Student: The target is exoenzyme S synthesis protein B from Arsenophonus, or possibly one domain of it: MKHYAILVALCCLNGCIHYQPNDPLQKVVTGKVTMPVRLYKTAEVNIRFYAQTNGRLLLINHLQYRLDLLPLAFTFTASEIYQAQQKIYLQATLAWSDSQFIQATYQQVIENKKKLTINLQPKPCFPDCQY

The starting minibinder is: NLYSEEEQDRLERRAERIERALRRYRRQLRRRGVSANFTLFLVRGRFHARIRATASSPRARRFLLRVIVRIRRLLQ

The predicted pose of the binder on its target:
């Protein structure tokens, strides 16, 4: 192995950490995603945040994670639009990574905009939803 | 299933321990002039941490880098 291959191997050992400097962190939101049943295959979790404007829901943030295990502990920096809202509507979904069909959902008007608890609820067709 | 019931119990407990440790590190970093966010997730049998951070000084950045090394060990 050449020297640059050794450096690549060290980077692979650090592949579990994704560090990004100079992130503006002044308005941090933290959250946790749980579900009362366990995952048996890789899933994609989507968390969507909406503001109500003129009777319509406008998407103002979208988080997406691919994972094998819940709970998920997540953070994000709240935008000015997010911080300005009196009400934020949250929709979270879980689907298997090999499918587009939603297996579990959660919907809530957010009471605490800084600390979120998301308790995904399996649909009656879980784990074999096809609609 | 990706994991046996016993493995899944173990992984869930470990995820909770890691999350608590990350909250402690976040407080330590804040005291040293580093604002940091962590996201913890498990995929393909490995714990991953996404770290977004801003250091107020070169000294704060050096402390952050030491904490990142400790987090890597924690995830293993």
């Amino acid at each position: 192995m050449k020297h640059y291959a050794i450096l690549v191997a060290l980077c692979c050992l650090n592949g579990c950490i994704h560090y990004q400097p100079n992130d503006p962190l002044q308005k941090v939101v933290t959250g946790k995603v749980t579900m009362p049943v366990r995952l048996y295959k890789t899933a994609e979790v989507n968390i969507r945040f909406y503001a109500q404007t003129n009777g319509r829901l406008l998407l103002i943030n979208h988080l997406q994670y691919r994972l094998d295990l819940l709970p998920l502990a997540f953070t994000f920096t709240a935008s000015e639009i997010y911080q300005a809202q009196q009400k934020i509507y949250l929709q979270a979904t879980l689907a298997w990574s090999d499918s587009q069909f939603i297996q579990a959902t959660y919907q809530q008007v957010i009471e605490n905009k800084k600390k979120l608890t998301i308790n995904l609820q399996p649909k009656p067709c879980f784990p074999d939803c096809q609609y | 299933n990706l994991y046996s019931e016993e493995e899944q119990d173990r992984l869930e407990r470990r995820a909770e321990r890691i999350e608590r440790a990350l909250r402690r590190y976040r407080r330590q970093l804040r005291r040293r002039g580093v604002s940091a966010n962590f996201t913890l997730f498990l995929v393909r049998g490995r714990f991953h941490a996404r770290i977004r951070a801003t250091a107020s000084s070169p000294r704060a950045r050096r402390f952050l880098l030491r904490v990142i090394v400790r987090i890597r060990r924690l995830l293993q």

How does it sit on the target?

Tutor: It has two helices and two strands, but no reliable placement, so its contacts are unknown. Every structure and outcome here is a computed prediction, with nothing measured in a lab.

Student: The first round makes Glu5Trp in the binder's first helix and Ala49Trp in its second strand. Does the predicted grip weaken or strengthen?

Tutor: It weakens, so the start remains the parent sequence, the best design so far. Neither bulky tryptophan has a dependable contact that explains why.

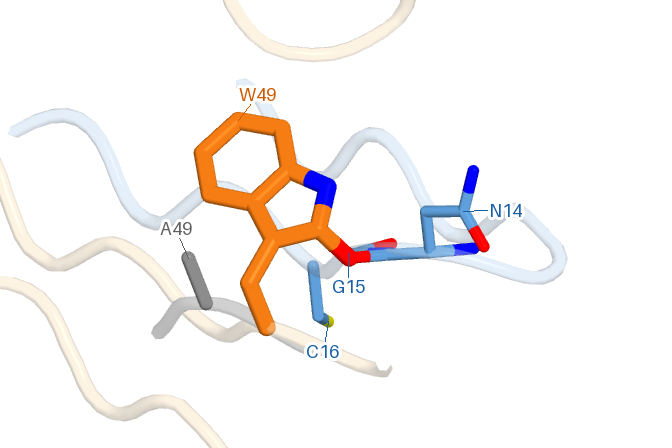
Ala49Trp is shown with the old side chain gray, the new one orange, and target Asn14, Gly15 and Cys16 blue. In every panel, a dashed line is a polar contact in that particular model; only those that persist from model to model count as bonds in the text.

Student: Would ordering Asn1Gly, at the binder's tip, give me a better binder?

Tutor: No, an equivalent one is predicted, still unplaced. That side chain seems to matter little, and the edit is not kept.

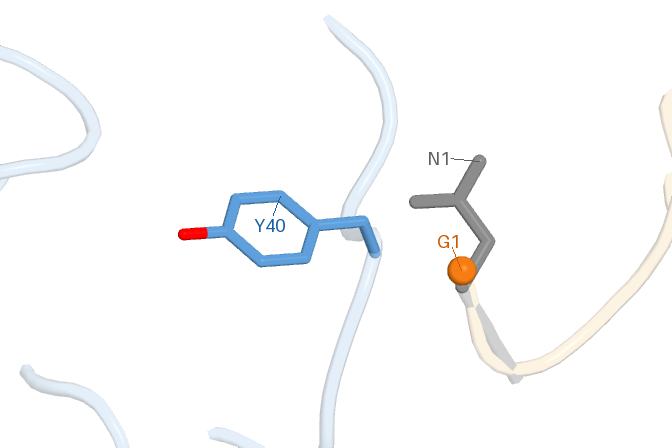
Asn1Gly is shown with target Tyr40.

Student: Do Arg46Met and Phe47Leu, in the second strand, gain or lose affinity?

Tutor: They lose predicted affinity. A charge and an aromatic ring go together, and neither can be blamed alone.

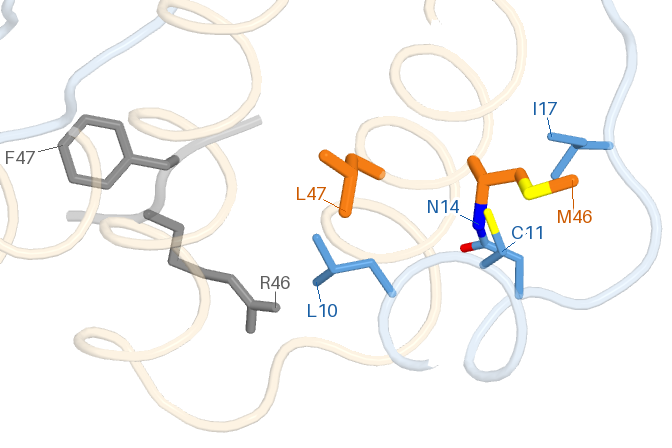
Arg46Met and Phe47Leu appear with target Leu10, Cys11, Asn14 and Ile17, the old binder overlaid on the new pose.

Student: What would you expect from Glu19Ala and Ile68Leu in the helices, with Thr39Ala and Val43Leu in the first strand?

Tutor: Expect weaker binding, though no settled pose suggests a cause.

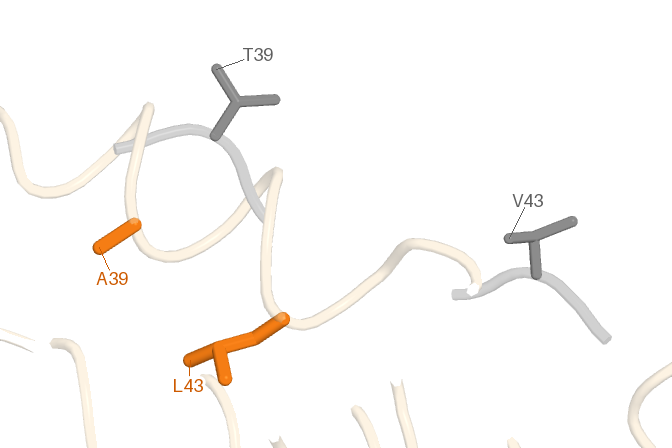
Thr39Ala and Val43Leu are shown, the old binder overlaid on the new pose.

Student: How do Leu2Glu in the opening loop, Asp9Tyr in the first helix, and Val43Ile and His48Phe in the strands affect the grip?

Tutor: They weaken the modelled grip, and the placement stays uncertain.

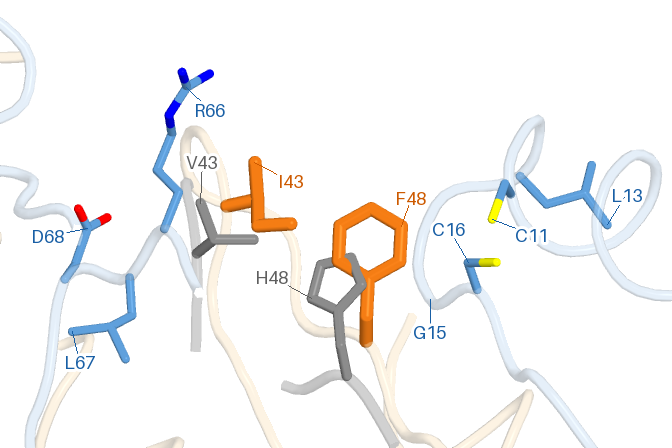
His48Phe and Val43Ile appear with target Cys11, Leu13, Gly15, Cys16, Arg66, Leu67 and Asp68.

Student: Would Leu2His alone give me a better binder?

Tutor: No, it is predicted to be about equal. The more polar histidine finds no reliable partner, and leucine stays.

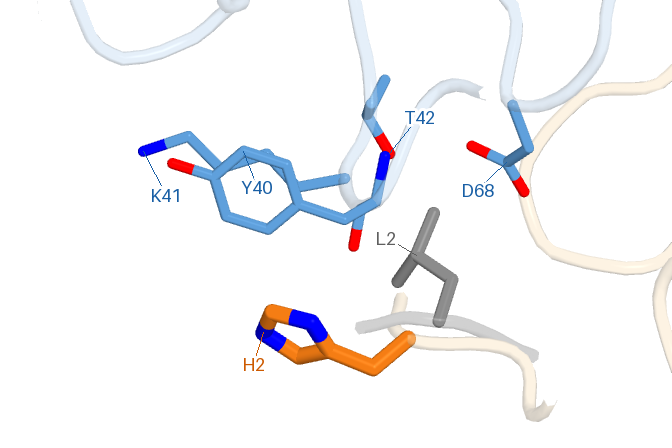
Leu2His is shown with target Tyr40, Lys41, Thr42 and Asp68.

Student: Does affinity rise or fall with Glu5Tyr and Ile68Phe in the helices, Phe38Tyr in the first strand and Gly45His in a loop?

Tutor: Computed affinity falls. These aromatic side chains leave the binder without a definite site.

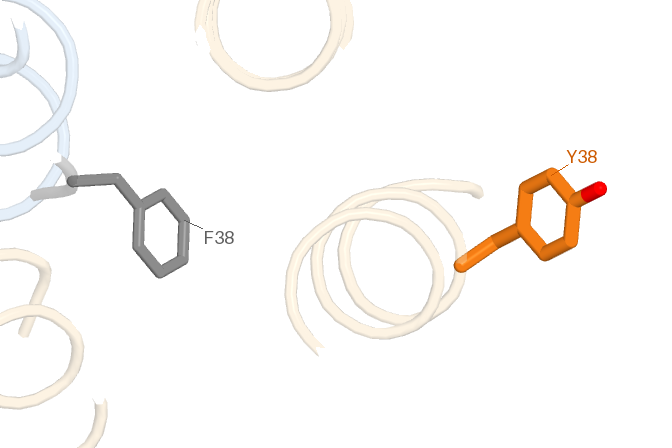
Phe38Tyr is shown, the old binder overlaid on the new pose.

Student: What should I expect from Glu12Val and Leu75Phe in the helices, plus Arg46Lys and Ala49Thr in the second strand?

Tutor: Expect roughly unchanged binding. The edits may be neutral or may cancel out, and none is carried forward.

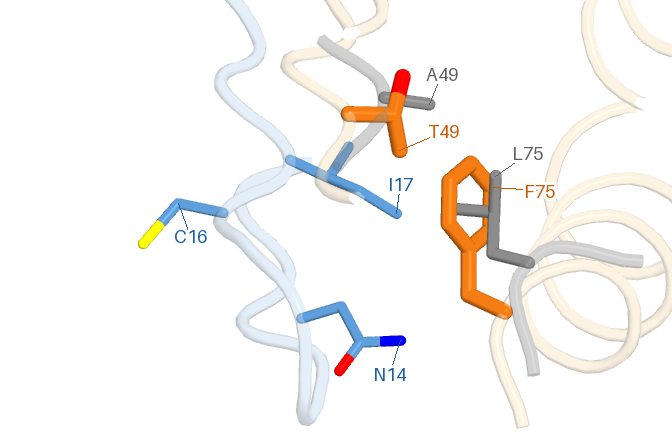
Ala49Thr and Leu75Phe appear with target Asn14, Cys16 and Ile17.

Student: Does Gln8Met in the first helix, with His48Gly, Ile51Pro and Ala53His in the second strand, tighten or loosen the grip?

Tutor: The predicted grip loosens. Glycine and proline often destabilize strands, a possible cause that no trustworthy contacts can confirm.

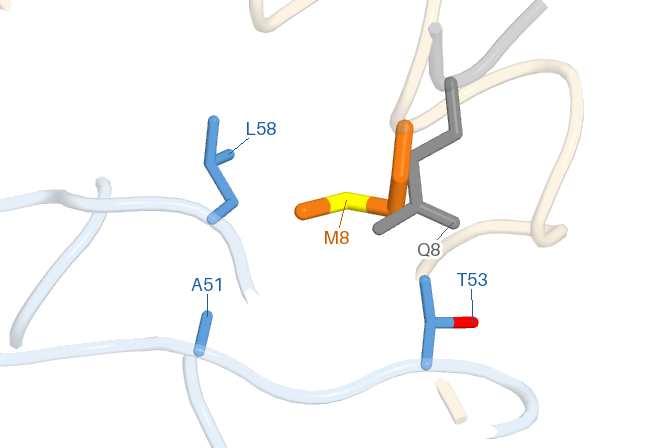
Gln8Met appears with target Ala51, Thr53 and Leu58, the old binder overlaid on the new pose.

Student: Would Ala36Val, in the first strand, be a better binder to order?

Tutor: No, an equivalent one, by prediction. Valine generally suits strands, but the pose stays unresolved and alanine is retained.

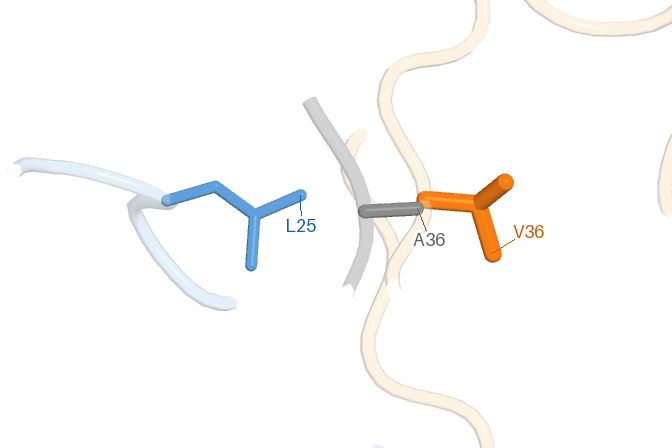
Ala36Val is shown with target Leu25.

Student: Is affinity gained or lost with Leu2Glu and Arg44Asp in loops, and Leu11Pro and Ile68Lys in the helices?

Tutor: Predicted affinity is lost, so the parent sequence is still the start. There is no clear pose to consult, though proline may disrupt the first helix.

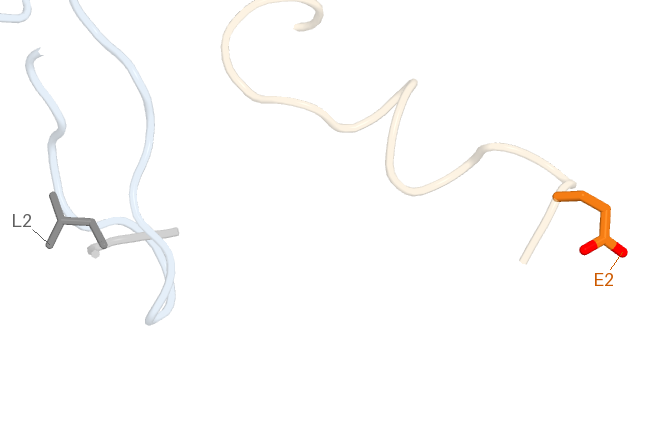
Leu2Glu is shown, the old binder overlaid on the new pose.

Student: What would you expect from Phe41Tyr and Val43Tyr, at first-strand positions with no established contacts?

Tutor: Expect stronger binding, and this becomes the parent sequence. The binder now has a defined pose, with its Tyr41 against target Tyr65 and its Tyr43 against target Thr42, Arg66 and Leu67. Tyrosine offers a broad ring with a polar tip, which plausibly suits this mixed greasy and polar surface. The credit belongs to the pair, since neither is tried alone.

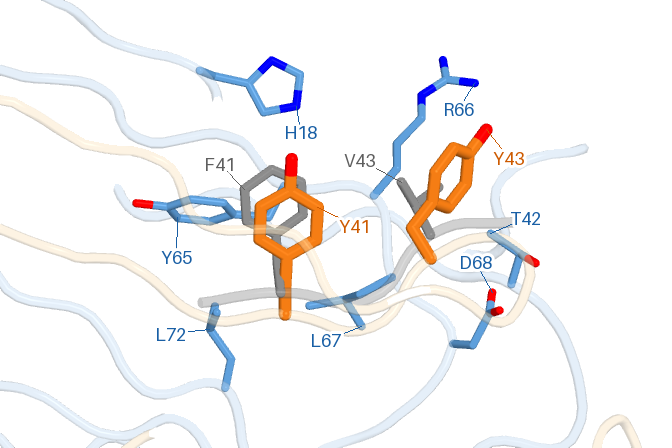
Val43Tyr and Phe41Tyr appear with target His18, Thr42, Tyr65, Arg66, Leu67, Asp68 and Leu72.

Student: Binder Arg26, in the first helix, only grazes target Val28. Does Arg26Trp weaken or strengthen the grip?

Tutor: It strengthens the predicted grip and joins the parent sequence. Trp26 rests on target Val28 and Thr75, and its flat ring probably covers their methyl groups better than a flexible, charged arginine does.

Elsewhere, binder Asn37 gains a hydrogen bond to the backbone of target Thr77, while binder Thr39 and Arg72 meet target Leu72 and Cys12, respectively. Binder Thr54 leaves target Pro24, and binder Ile68 leaves target Ile17.

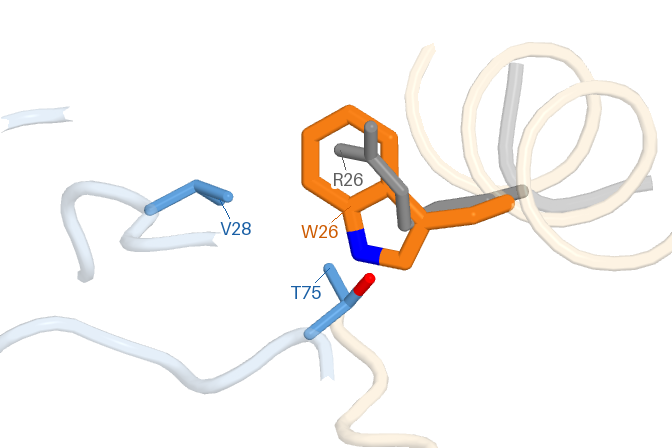
Arg26Trp is shown with target Val28 and Thr75.

Student: This round combines Gln8Met, Leu40Pro, Arg50Lys and Ile51Arg. What do the old residues touch, and would I get a better binder?

Tutor: In the binder's first helix, Gln8 lies against target Arg38 and Leu69. In its strands, Leu40 shares a backbone hydrogen bond with target Ala73, and Arg50 bonds to the backbone of target Gln64 and leans on Tyr65. Binder Ile51 touches target Ile17 and pairs backbones with His18.

Yes, a far better binder is predicted, and all four edits enter the parent sequence. Met8 and Lys50 keep their predecessors' contacts, Pro40 only brushes target Leu72 and Ala73, and Arg51 has no lasting partner.

The pose shifts, and binder Glu5 gains a salt bridge to target Arg38. At target Thr75, binder Thr39 now bonds to the backbone, binder Phe38 trades backbone pairing for another hydrogen bond from its own backbone, and binder Trp26 loses contact. Binder Asn37 also loses its bond to the backbone of target Thr77. Methionine may suit the greasy target Leu69, or the new seating may matter more, but no single edit can be credited.

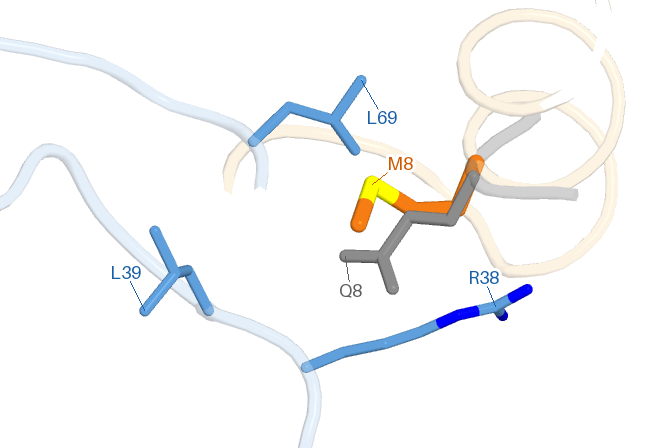
Gln8Met is shown with target Arg38, Leu39 and Leu69.

Student: Binder Ala53, in the second strand, has no consistent target contact. Does Ala53Trp gain or lose affinity?

Tutor: It loses a great deal of predicted affinity and is dropped. The binder can no longer be placed reliably. Direct contacts don't explain this, but so large a ring may disturb the fold or its seating.

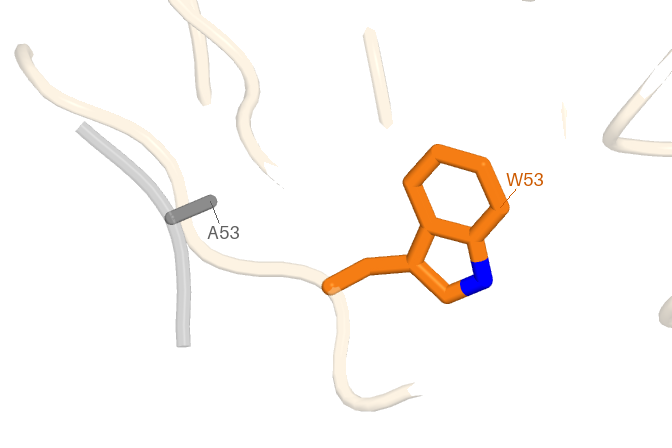
Ala53Trp is shown, the variant overlaid on the earlier pose.

Student: Binder Pro40 skims target Leu72 and Ala73, while binder Lys50 engages target Gln64 and Tyr65. What would you expect from Pro40Leu with Lys50Glu?

Tutor: Expect weaker binding, so the parent sequence stands. Leu40 regains its backbone bond with target Ala73, but Glu50 loses the bond to target Gln64 and hardly reaches Tyr65. As the pose shifts, binder Asn37 bonds to target Glu80 instead of Thr77. Binder Phe38 packs and pairs backbones with target Thr75, while binder Thr39 loses its bond there.

Unlike lysine or arginine, a glutamate side chain cannot donate a hydrogen bond to a backbone carbonyl. That could explain the loss, though the two edits are not separated.

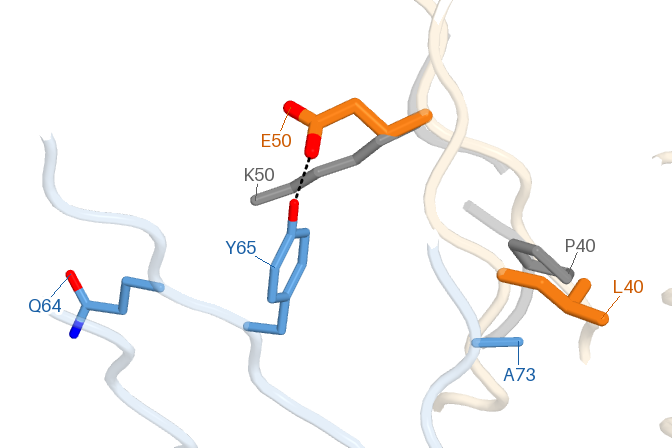
Pro40Leu and Lys50Glu appear with target Gln64, Tyr65 and Ala73.

Student: Neither Ala53 nor Thr54 in the binder's second strand steadily touches the target. Does Ala53Trp with Thr54Ile weaken or strengthen the grip?

Tutor: It greatly weakens the predicted grip and is not kept. The pose is again uncertain. Ala53Trp does this alone, so the likely reading is that isoleucine fails to rescue it.

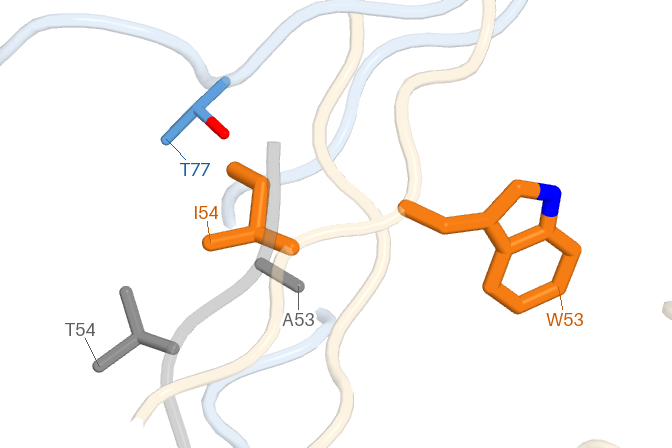
Ala53Trp and Thr54Ile appear with target Thr77, the variant overlaid on the earlier pose.

Student: Which design is best overall?

Tutor: The one carrying Gln8Met, Arg26Trp, Leu40Pro, Phe41Tyr, Val43Tyr, Arg50Lys and Ile51Arg. It has a confidently modelled interface and is predicted to bind far better than the start: NLYSEEEMDRLERRAERIERALRRYWRQLRRRGVSANFTPYLYRGRFHAKRRATASSPRARRFLLRVIVRIRRLLQ

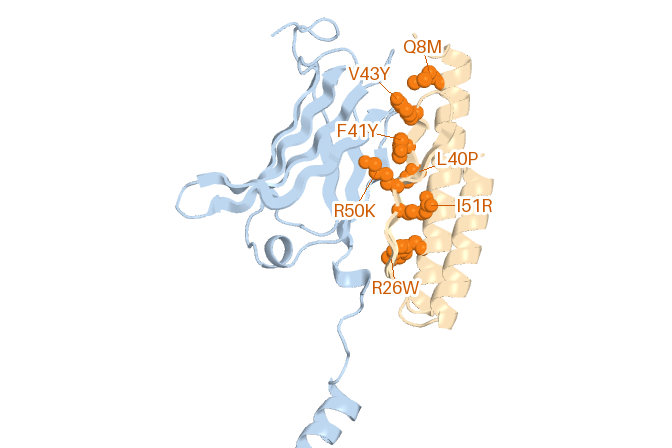
The final complex shows the target in pale blue and the binder in pale orange, with side chains that differ from the start as orange spheres.

Student: So what does this target want from a binder?

Tutor: The predictions favor a binder strand laid along the target's stretch from Tyr65 to Thr77. Small polar side chains suit one end, where binder Asn37 and Thr39 bond to target Thr77 and Thr75. Tyrosines suit positions 41 and 43, the first finally resting on target Leu67 and the second on Thr42 and Arg66. Backbone bonds tie binder Phe38 to target Thr75, binder Leu42 and Arg44 to target Asp68, and binder Leu2 to target Tyr40.

In the binder's first helix, acidic Glu5, Asp9 and Glu12 form salt bridges with target Arg38, while Met8 lies against that arginine and Leu69. A hydrogen-bond donor such as lysine appears to suit position 50. Tryptophan at 26 is favored when introduced, though it is not among the final contacts.

The predictions argue against pairing Leu40 with Glu50 in the binder, and most clearly against tryptophan at 53, where a small alanine is favored even without a steady target contact.